Side-chain replacements in a minibinder for N-alpha-acetyltransferase 20

The target is N-alpha-acetyltransferase 20.

Target sequence: MTEIRPFSCFDLFKFNKVNLDPLTETYGLPFYLHYQAKWPEYYFTAEAPNGDIQGYIMGKSEGKDSMKQWHGHVTALTVQPTYRRLGLARKLMNLLEEVSERKNTWFVDLFVRQTNTVAHELYTKLGYTTYRRVLNYYGASSKDGLEEDAYDMRKSMSKDVNKETTEPLKRPVRPEEIEWH

Starting binder sequence: GEEEKRALYEELRAAAEEAMRKARAGTLTEAEFRPFFEAFARVSDEGDPKHQPEAERMIYELFDILN

Computed backbone of the complex, before any changes:
């Protein structure tokens, strides 16, 4: 039976090194350890009985509460292809959302590449809706030079009684217009 | 200022040396690893940007010892 537990810094040795190579430019060891230091409560590992890592989630909270901006953020949700099922993704997301509720956040958000319809459908099934489009959020890589828009998807927490934070914005925004950094 | 940022880097260096010592001895626990990556986060967030490359190198060195 899958066990979901807090992330351990030693879990990094159990990740497939091939899976870490694409992340070196974006999600190298310093990135993972920084999150472990700053937001350990938002960081969970799903482990199979044989010790294999089936997936993980990591996130943070950010924004000012006084402006209805205090929120949880899904920074990464990874489920291995052989275990890629809605059930595991839902369990990991539920844990992050529970942390966000305990922190009295207004919403949880995440970014999805505009062209990644599979991920968009997944998050829609998990109760997320598109709040706005962010122009060129995914910067051009030196390798292929292509920038890409993001969908900013949100799910209201119980604090957002009137669903104000998830009412769709009718216009795209630039990355610098995002209220927090 | 600059003196505070140097103090953050020196804290990181000291924590890294202790973590590496325990890693080489095979006794490093997560609780003992935590002071190191907490010091790293302080350098990354509040430190001198000039220190960041060496701070990151300490992470990769510790990872190599543990691997």
């Amino acid at each position: 039976m899958t066990e979901i537990r807090p992330f351990s810094c030693f879990d990094l040795f159990k990740f497939n090194k091939v899976n870490l190579d694409p992340l070196t430019e974006t999600y190298g060891l310093p990135f993972y350890l920084h999150y472990q230091a700053k937001w350990p409560e938002y960081y969970f590992t799903a482990e199979a009985p044989n010790g294999d890592i089936q997936g993980y989630i990591m996130g943070k909270s950010e924004g000012k509460d006084s402006m209805k901006q205090w929120h949880g953020h899904v920074t990464a949700l990874t489920v291995q292809p052989t275990y890629r099922r809605l059930g595991l993704a839902r369990k990991l997301m539920n844990l992050l959302e529970e942390v966000s509720e305990r922190k009295n956040t207004w919403f949880v958000d995440l970014f999805v590449r505009q062209t990644n319809t599979v991920a968009h459908e997944l998050y829609t099934k998990l109760g997320y809706t598109t709040y706005r489009r962010v122009l060129n959020y995914y910067g051009a890589s030196s390798k292929d030079g292509l920038e890409e828009d993001a969908y900013d998807m949100r799910k209201s927490m119980s604090k957002d009684v009137n669903k104000e934070t998830t009412e769709p914005l009718k216009r795209p925004v630039r990355p610098e217009e995002i209220e927090w950094h | 200022g600059e003196e505070e940022k140097r103090a953050l880097y020196e804290e990181l260096r000291a924590a890294a040396e202790e973590a590496m010592r325990k890693a080489r001895a095979g006794t490093l626990t997560e609780a003992e690893f935590r002071p190191f990556f907490e010091a790293f986060a302080r350098v990354s967030d509040e430190g001198d940007p000039k220190h960041q490359p060496e701070a990151e190198r300490m992470i990769y060195e510790l990872f190599d010892i543990l691997n």

All structures and outcomes here are computed predictions, and none has been tested in the laboratory.

The first trial is F37I/A41V, in the binder's second helix. Phe37 lies against the target's Cys9, Leu33, Gln36 and Ala37, while Ala41 only grazes the target's His34, Ala37 and Lys38. Predicted binding is greatly reduced. Ile37 no longer reaches Gln36, and Val41 presses more closely on its target neighbors. Losing the broad ring may cost surface, or valine may crowd a tight spot, but the paired replacements cannot be judged separately.

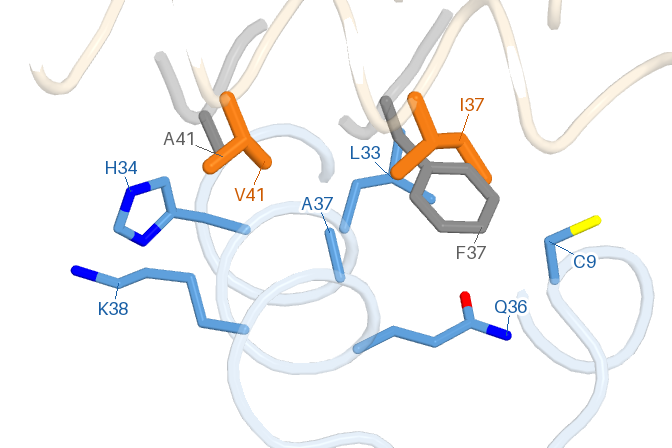
F37I/A41V beside target Cys9, Leu33, His34, Gln36, Ala37 and Lys38, with old side chains gray, new ones orange and target residues blue. Dashes in these pictures mark polar contacts in a single prediction; only those that persist from model to model count as bonds in the text.

Next comes R34Y/D45I, in the same helix. Binder Arg34 brushes the target's Gln36 and Pro40, and Asp45 forms a hydrogen bond to target His34 and a salt bridge to target Lys38. The variant is a far poorer predicted binder and cannot be placed reliably on the target. Isoleucine can make neither of aspartate's polar interactions, a likely cost, though Tyr34 may contribute.

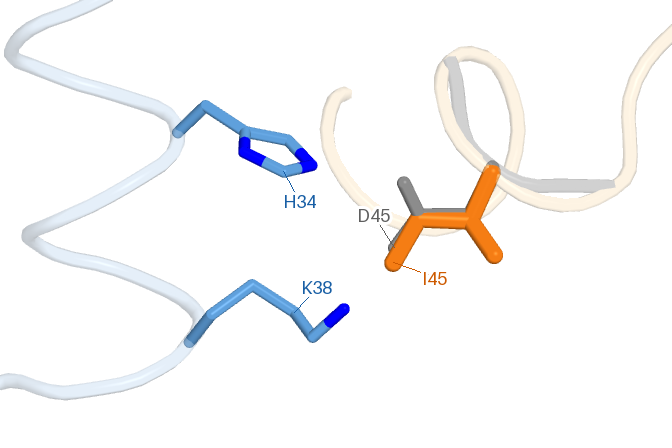
D45I near target His34 and Lys38, with the variant overlaid on the earlier design's pose.

L28I alters a binder loop residue that makes only glancing contact with target Phe10. Predicted binding is essentially unchanged. Ile28 is just as peripheral, so rearranging a hydrophobic side chain here seems to matter little. The starting design remains the best design so far.

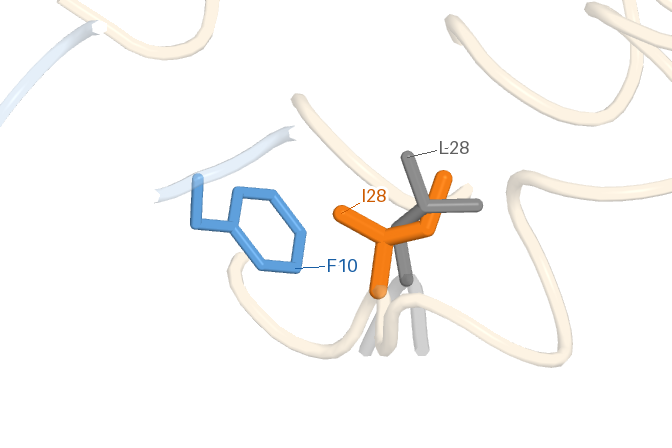
L28I beside target Phe10.

F33L/F63G replaces two aromatic binder residues. Phe33, in the second helix, rests on the target's Cys9 and Phe10, and Phe63, in the third, covers the target's Leu12, Phe13 and Leu29. This variant is predicted to bind much more weakly, with no dependable placement. Glycine leaves nothing to cover that hydrophobic patch and also tends to destabilize helices, which makes it the likelier culprit, although it is not tested alone.

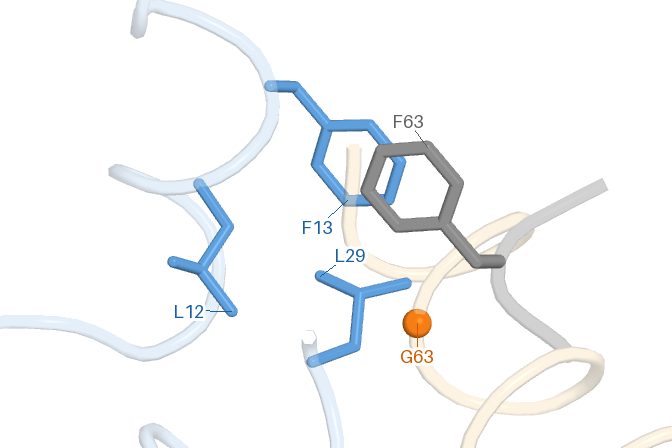
F63G near target Leu12, Phe13 and Leu29, with the variant superimposed on the earlier design's pose.

The following trial is I59S, in the binder's third helix, where Ile59 nestles among the target's Leu29, Pro30 and Leu33. In the prediction it scores far below the best design so far, and its position on the target becomes uncertain. Small, polar serine probably leaves a gap among nonpolar side chains that offer its hydroxyl no partner.

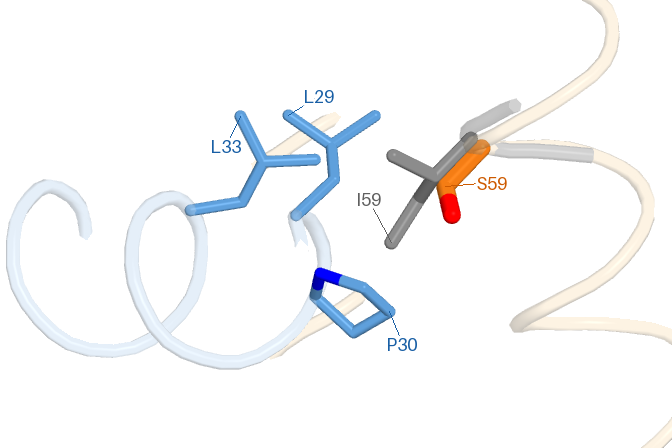
I59S with target Leu29, Pro30 and Leu33.

F37W/Y60L enlarges the binder ring that meets target Cys9, Leu33, Gln36 and Ala37, and replaces Tyr60, which leans on target Leu29 and Pro30. Predicted binding falls sharply, and no trustworthy arrangement of the complex emerges. Tryptophan may be too bulky for its site, leucine may cover less than the tyrosine ring did, or both.

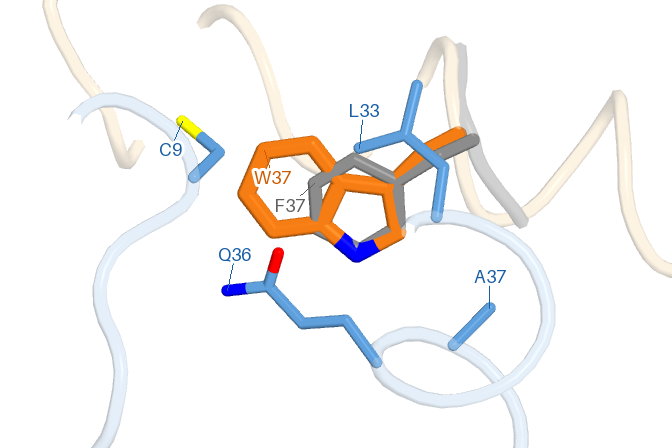
F37W with target Cys9, Leu33, Gln36 and Ala37.

E38V acts on the binder's second helix, where Glu38 just reaches target Ala37. The result is a better predicted binder and becomes the best design so far. Val38 also touches Ala37 only lightly, but binder Arg34 now hydrogen-bonds to the backbone of target Gln36 and Ala37. Glu38 sat one helical turn from Arg34, so removing its negative charge may free the arginine to face the target. The benefit appears to be indirect.

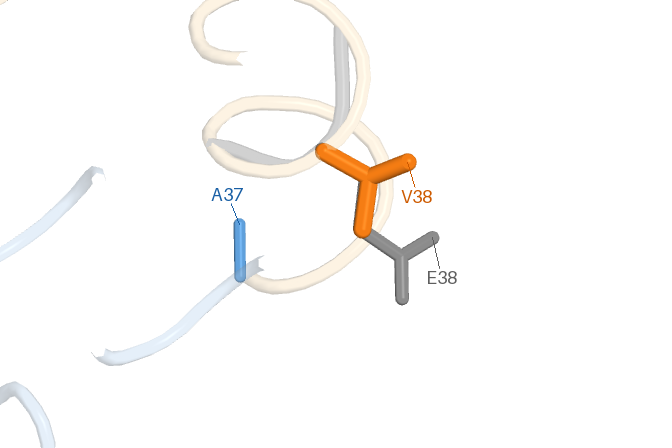
E38V beside target Ala37.

With Val38 carried forward, D45N turns the binder's Asp45 into an amide. The aspartate lies against target His34 and Lys38, hydrogen-bonding to the first and pairing with the charge of the second. Predicted binding is greatly reduced, and the binder has no reliable placement. Asparagine is nearly the same size and can still form hydrogen bonds, so the missing negative charge is the likely cause. That also fits the earlier variant containing Ile45.

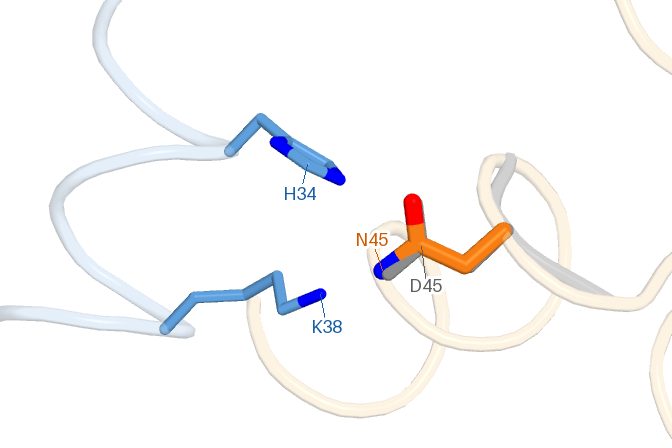
D45N near target His34 and Lys38, with the variant overlaid on the earlier design's pose.

Y60N exchanges the binder ring lying over target Leu29 and Pro30 for a short polar side chain. It is predicted to bind far more weakly. Asn60 only skims Leu29 and loses Pro30. Aromatic rings stack well against proline, and this single replacement suggests that such coverage matters here.

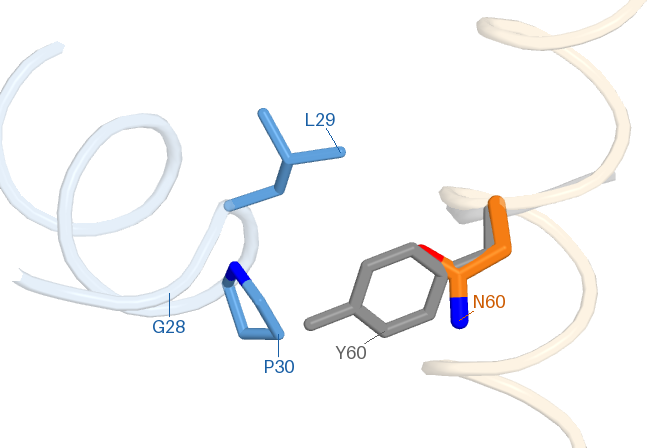
Y60N with target Gly28, Leu29 and Pro30.

F37Y/N67M adds a hydroxyl to the binder ring facing target Cys9, Leu33, Gln36 and Ala37, and replaces the terminal Asn67, which touches target Phe13. Predicted binding is improved, and both replacements join Val38 in the best design so far. Tyr37 keeps the same neighbors and Met67 stays on Phe13, while binder Arg34 loses its hydrogen bonds to the target backbone, which therefore seem dispensable. Methionine's flexible, nonpolar chain plausibly suits a phenyl ring better than an amide does, and tyrosine may suit a site bordered by glutamine. Neither can be credited alone.

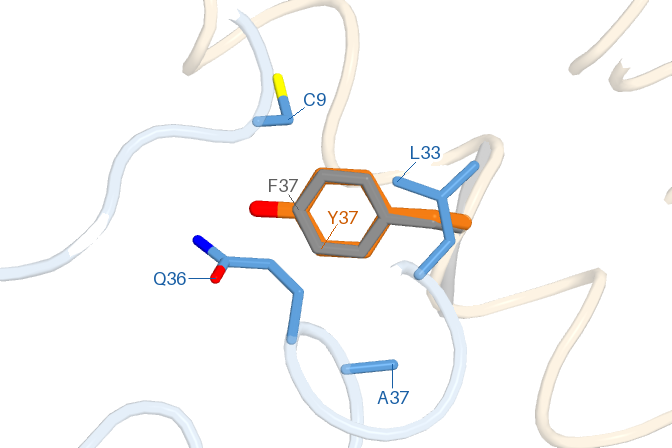
F37Y with target Cys9, Leu33, Gln36 and Ala37.

L28Y/I59Y puts tyrosines in place of binder Leu28, at the edge of target Phe10, and Ile59, among target Leu29, Pro30 and Leu33. The variant is a much poorer predicted binder, and where it would sit is unclear. A large ring may not fit the space that isoleucine fills, though the loop replacement could also be responsible.

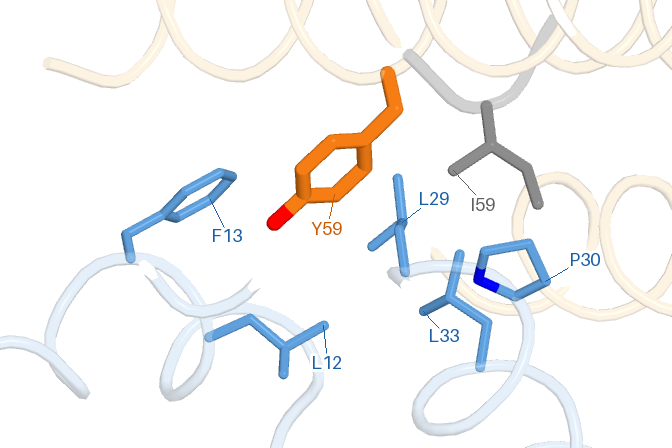
I59Y with target Leu12, Phe13, Leu29, Pro30 and Leu33.

E30G/F40N changes two residues of the binder's second helix. Glu30 lies along target Ser8 and Cys9 and hydrogen-bonds to Ser8, Gln36 and the Cys9 backbone, while Phe40 rests against target Pro30. Predicted binding is reduced. Gly30 merely grazes target Phe10 and Asn40 makes no lasting contact. Binder Tyr37 gains a hydrogen bond to target Gln36, which does not make up the difference. Uncovering Pro30 or loosening the helix with glycine could each account for the decline.

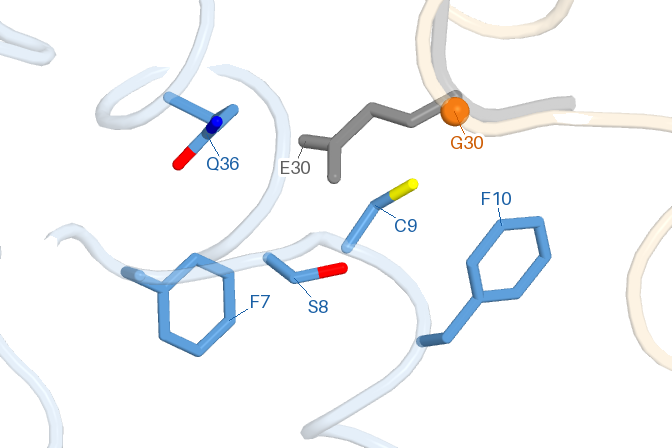
E30G with target Phe7, Ser8, Cys9, Phe10 and Gln36.

E30S, made on its own, replaces the same binder glutamate with its hydrogen bonds to target Ser8, Cys9 and Gln36. Predicted binding stays about level, and the best design so far keeps Glu30. Ser30 gives up those bonds and settles against target Phe10. Exposed hydrogen bonds compete with water and often add little, which may be the case here. The previous decline thus more likely came from Asn40 or from glycine itself.

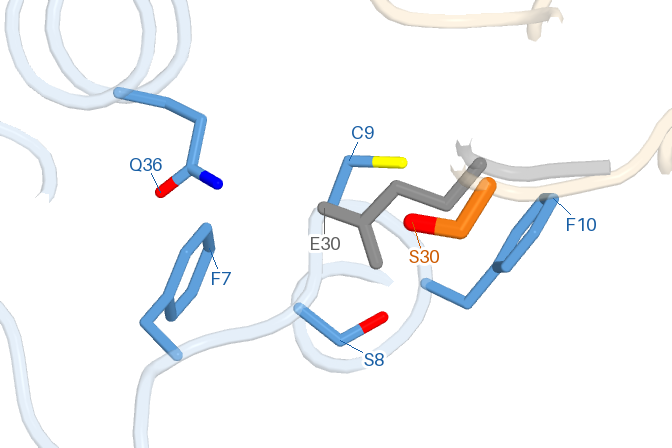
E30S with target Phe7, Ser8, Cys9, Phe10 and Gln36.

In F33L/Y60R, the binder gives up Phe33, which contacts target Cys9 and Phe10, and Tyr60, which contacts target Leu29 and Pro30. This design is predicted to bind more weakly. Leu33 keeps both partners, whereas Arg60 has no stable contact with the target. Together with Y60N, this points toward the loss of the ring at position 60, without showing that Leu33 is harmless.

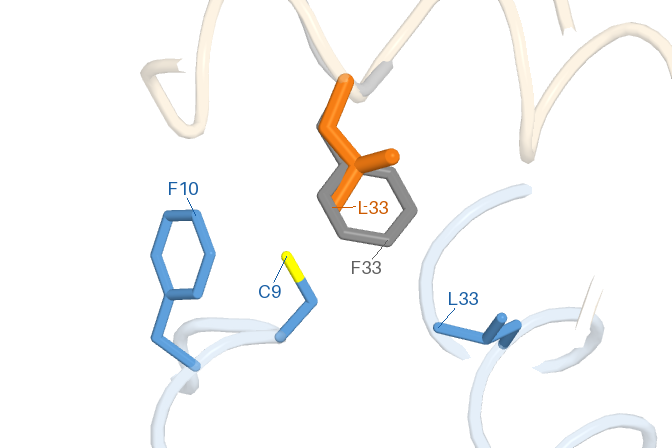
F33L with target Cys9, Phe10 and Leu33.

Y37F/L66E removes the hydroxyl from binder Tyr37, beside target Cys9, Leu33, Gln36 and Ala37, and replaces Leu66, which sits against target Phe10 and Phe13 at the end of the binder's third helix. The prediction puts it below the best design so far. Both new residues keep their predecessors' neighbors, but binder Phe63 loses a contact it had with target Leu33. A carboxylate is probably a poor match for two phenyl rings, even when it touches them. The return to Phe37 may also play a part.

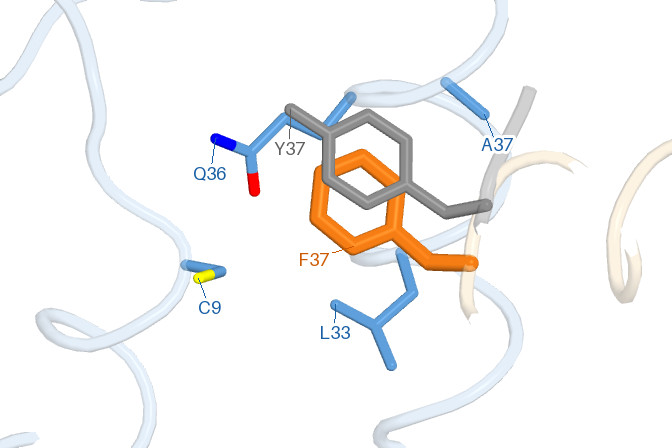
Y37F with target Cys9, Leu33, Gln36 and Ala37.

I59Y is now tried alone, at the binder position surrounded by target Leu29, Pro30 and Leu33. Predicted binding is greatly reduced. Tyr59 keeps those neighbors and adds a hydrogen bond to the Leu29 backbone, and binder Phe33 gains contact with target Leu33. However, binder Glu56 loses its contact with target Pro30, and binder Phe63 comes away from target Leu33. The ring seems to push the surrounding helix out of position. With serine also faring badly, the site appears to need a hydrophobic side chain of intermediate size.

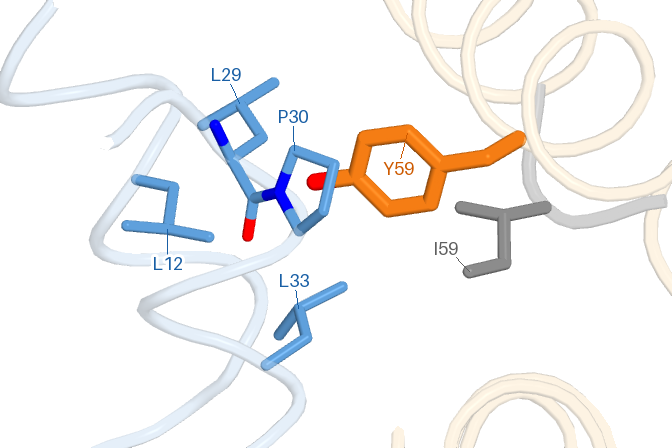
I59Y with target Leu12, Leu29, Pro30 and Leu33.

Y37F/A41F swaps binder Tyr37, facing target Cys9, Leu33, Gln36 and Ala37, for phenylalanine and puts another at Ala41, which lightly touches target His34, Ala37 and Lys38. The variant is a far poorer predicted binder, with no convincing position on the target. Phe37 was compatible with a well-defined complex in earlier designs, so crowding by Phe41 is the likelier explanation. The Val41 variant agrees, though position 41 is never changed alone.

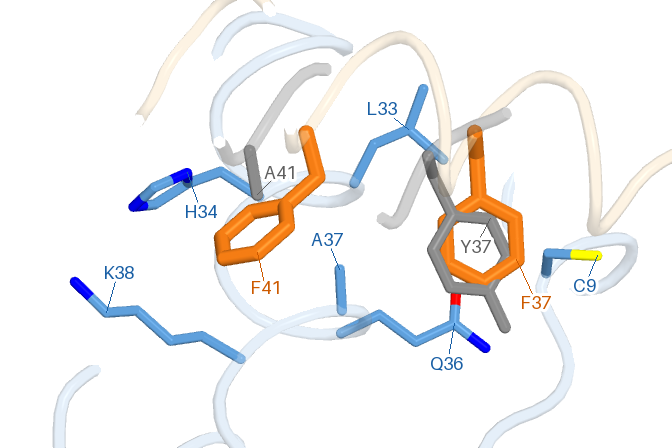
Y37F/A41F with target Cys9, Leu33, His34, Gln36, Ala37 and Lys38.

The best design overall carries F37Y/E38V/N67M. It is predicted to bind much more tightly than the starting design, and its interface is modelled with confidence.

Final binder sequence: GEEEKRALYEELRAAAEEAMRKARAGTLTEAEFRPFYVAFARVSDEGDPKHQPEAERMIYELFDILM

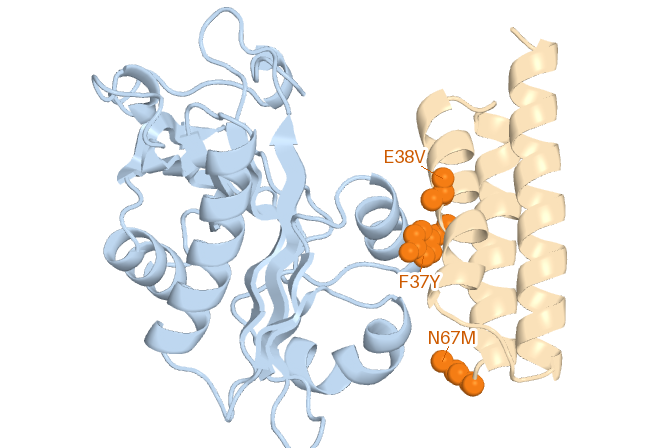
The final complex, with the target pale blue, the binder pale orange and side chains that differ from the start shown as orange spheres.

Against this target, the predictions favor a closely fitted hydrophobic face with a negative charge at its edge. Single replacements give the clearest support to three binder residues: medium-sized, nonpolar Ile59 among target Leu29, Pro30 and Leu33, aromatic Tyr60 over target Leu29 and Pro30, and acidic Asp45 beside target His34 and Lys38. Valine is also preferred to glutamate at binder position 38.

Paired replacements suggest, less firmly, keeping aromatic rings at binder positions 33, 37, 40 and 63, with tyrosine at 37, and nonpolar Leu66 and Met67 against target Phe13. Binder position 41 probably needs to stay small, whereas position 28 tolerates isoleucine and position 30 tolerates serine. The predictions disfavor neutralizing Asp45, putting small polar or charged side chains on the target's hydrophobic patches, and adding bulk where the fit is already close, even when it brings a new hydrogen bond.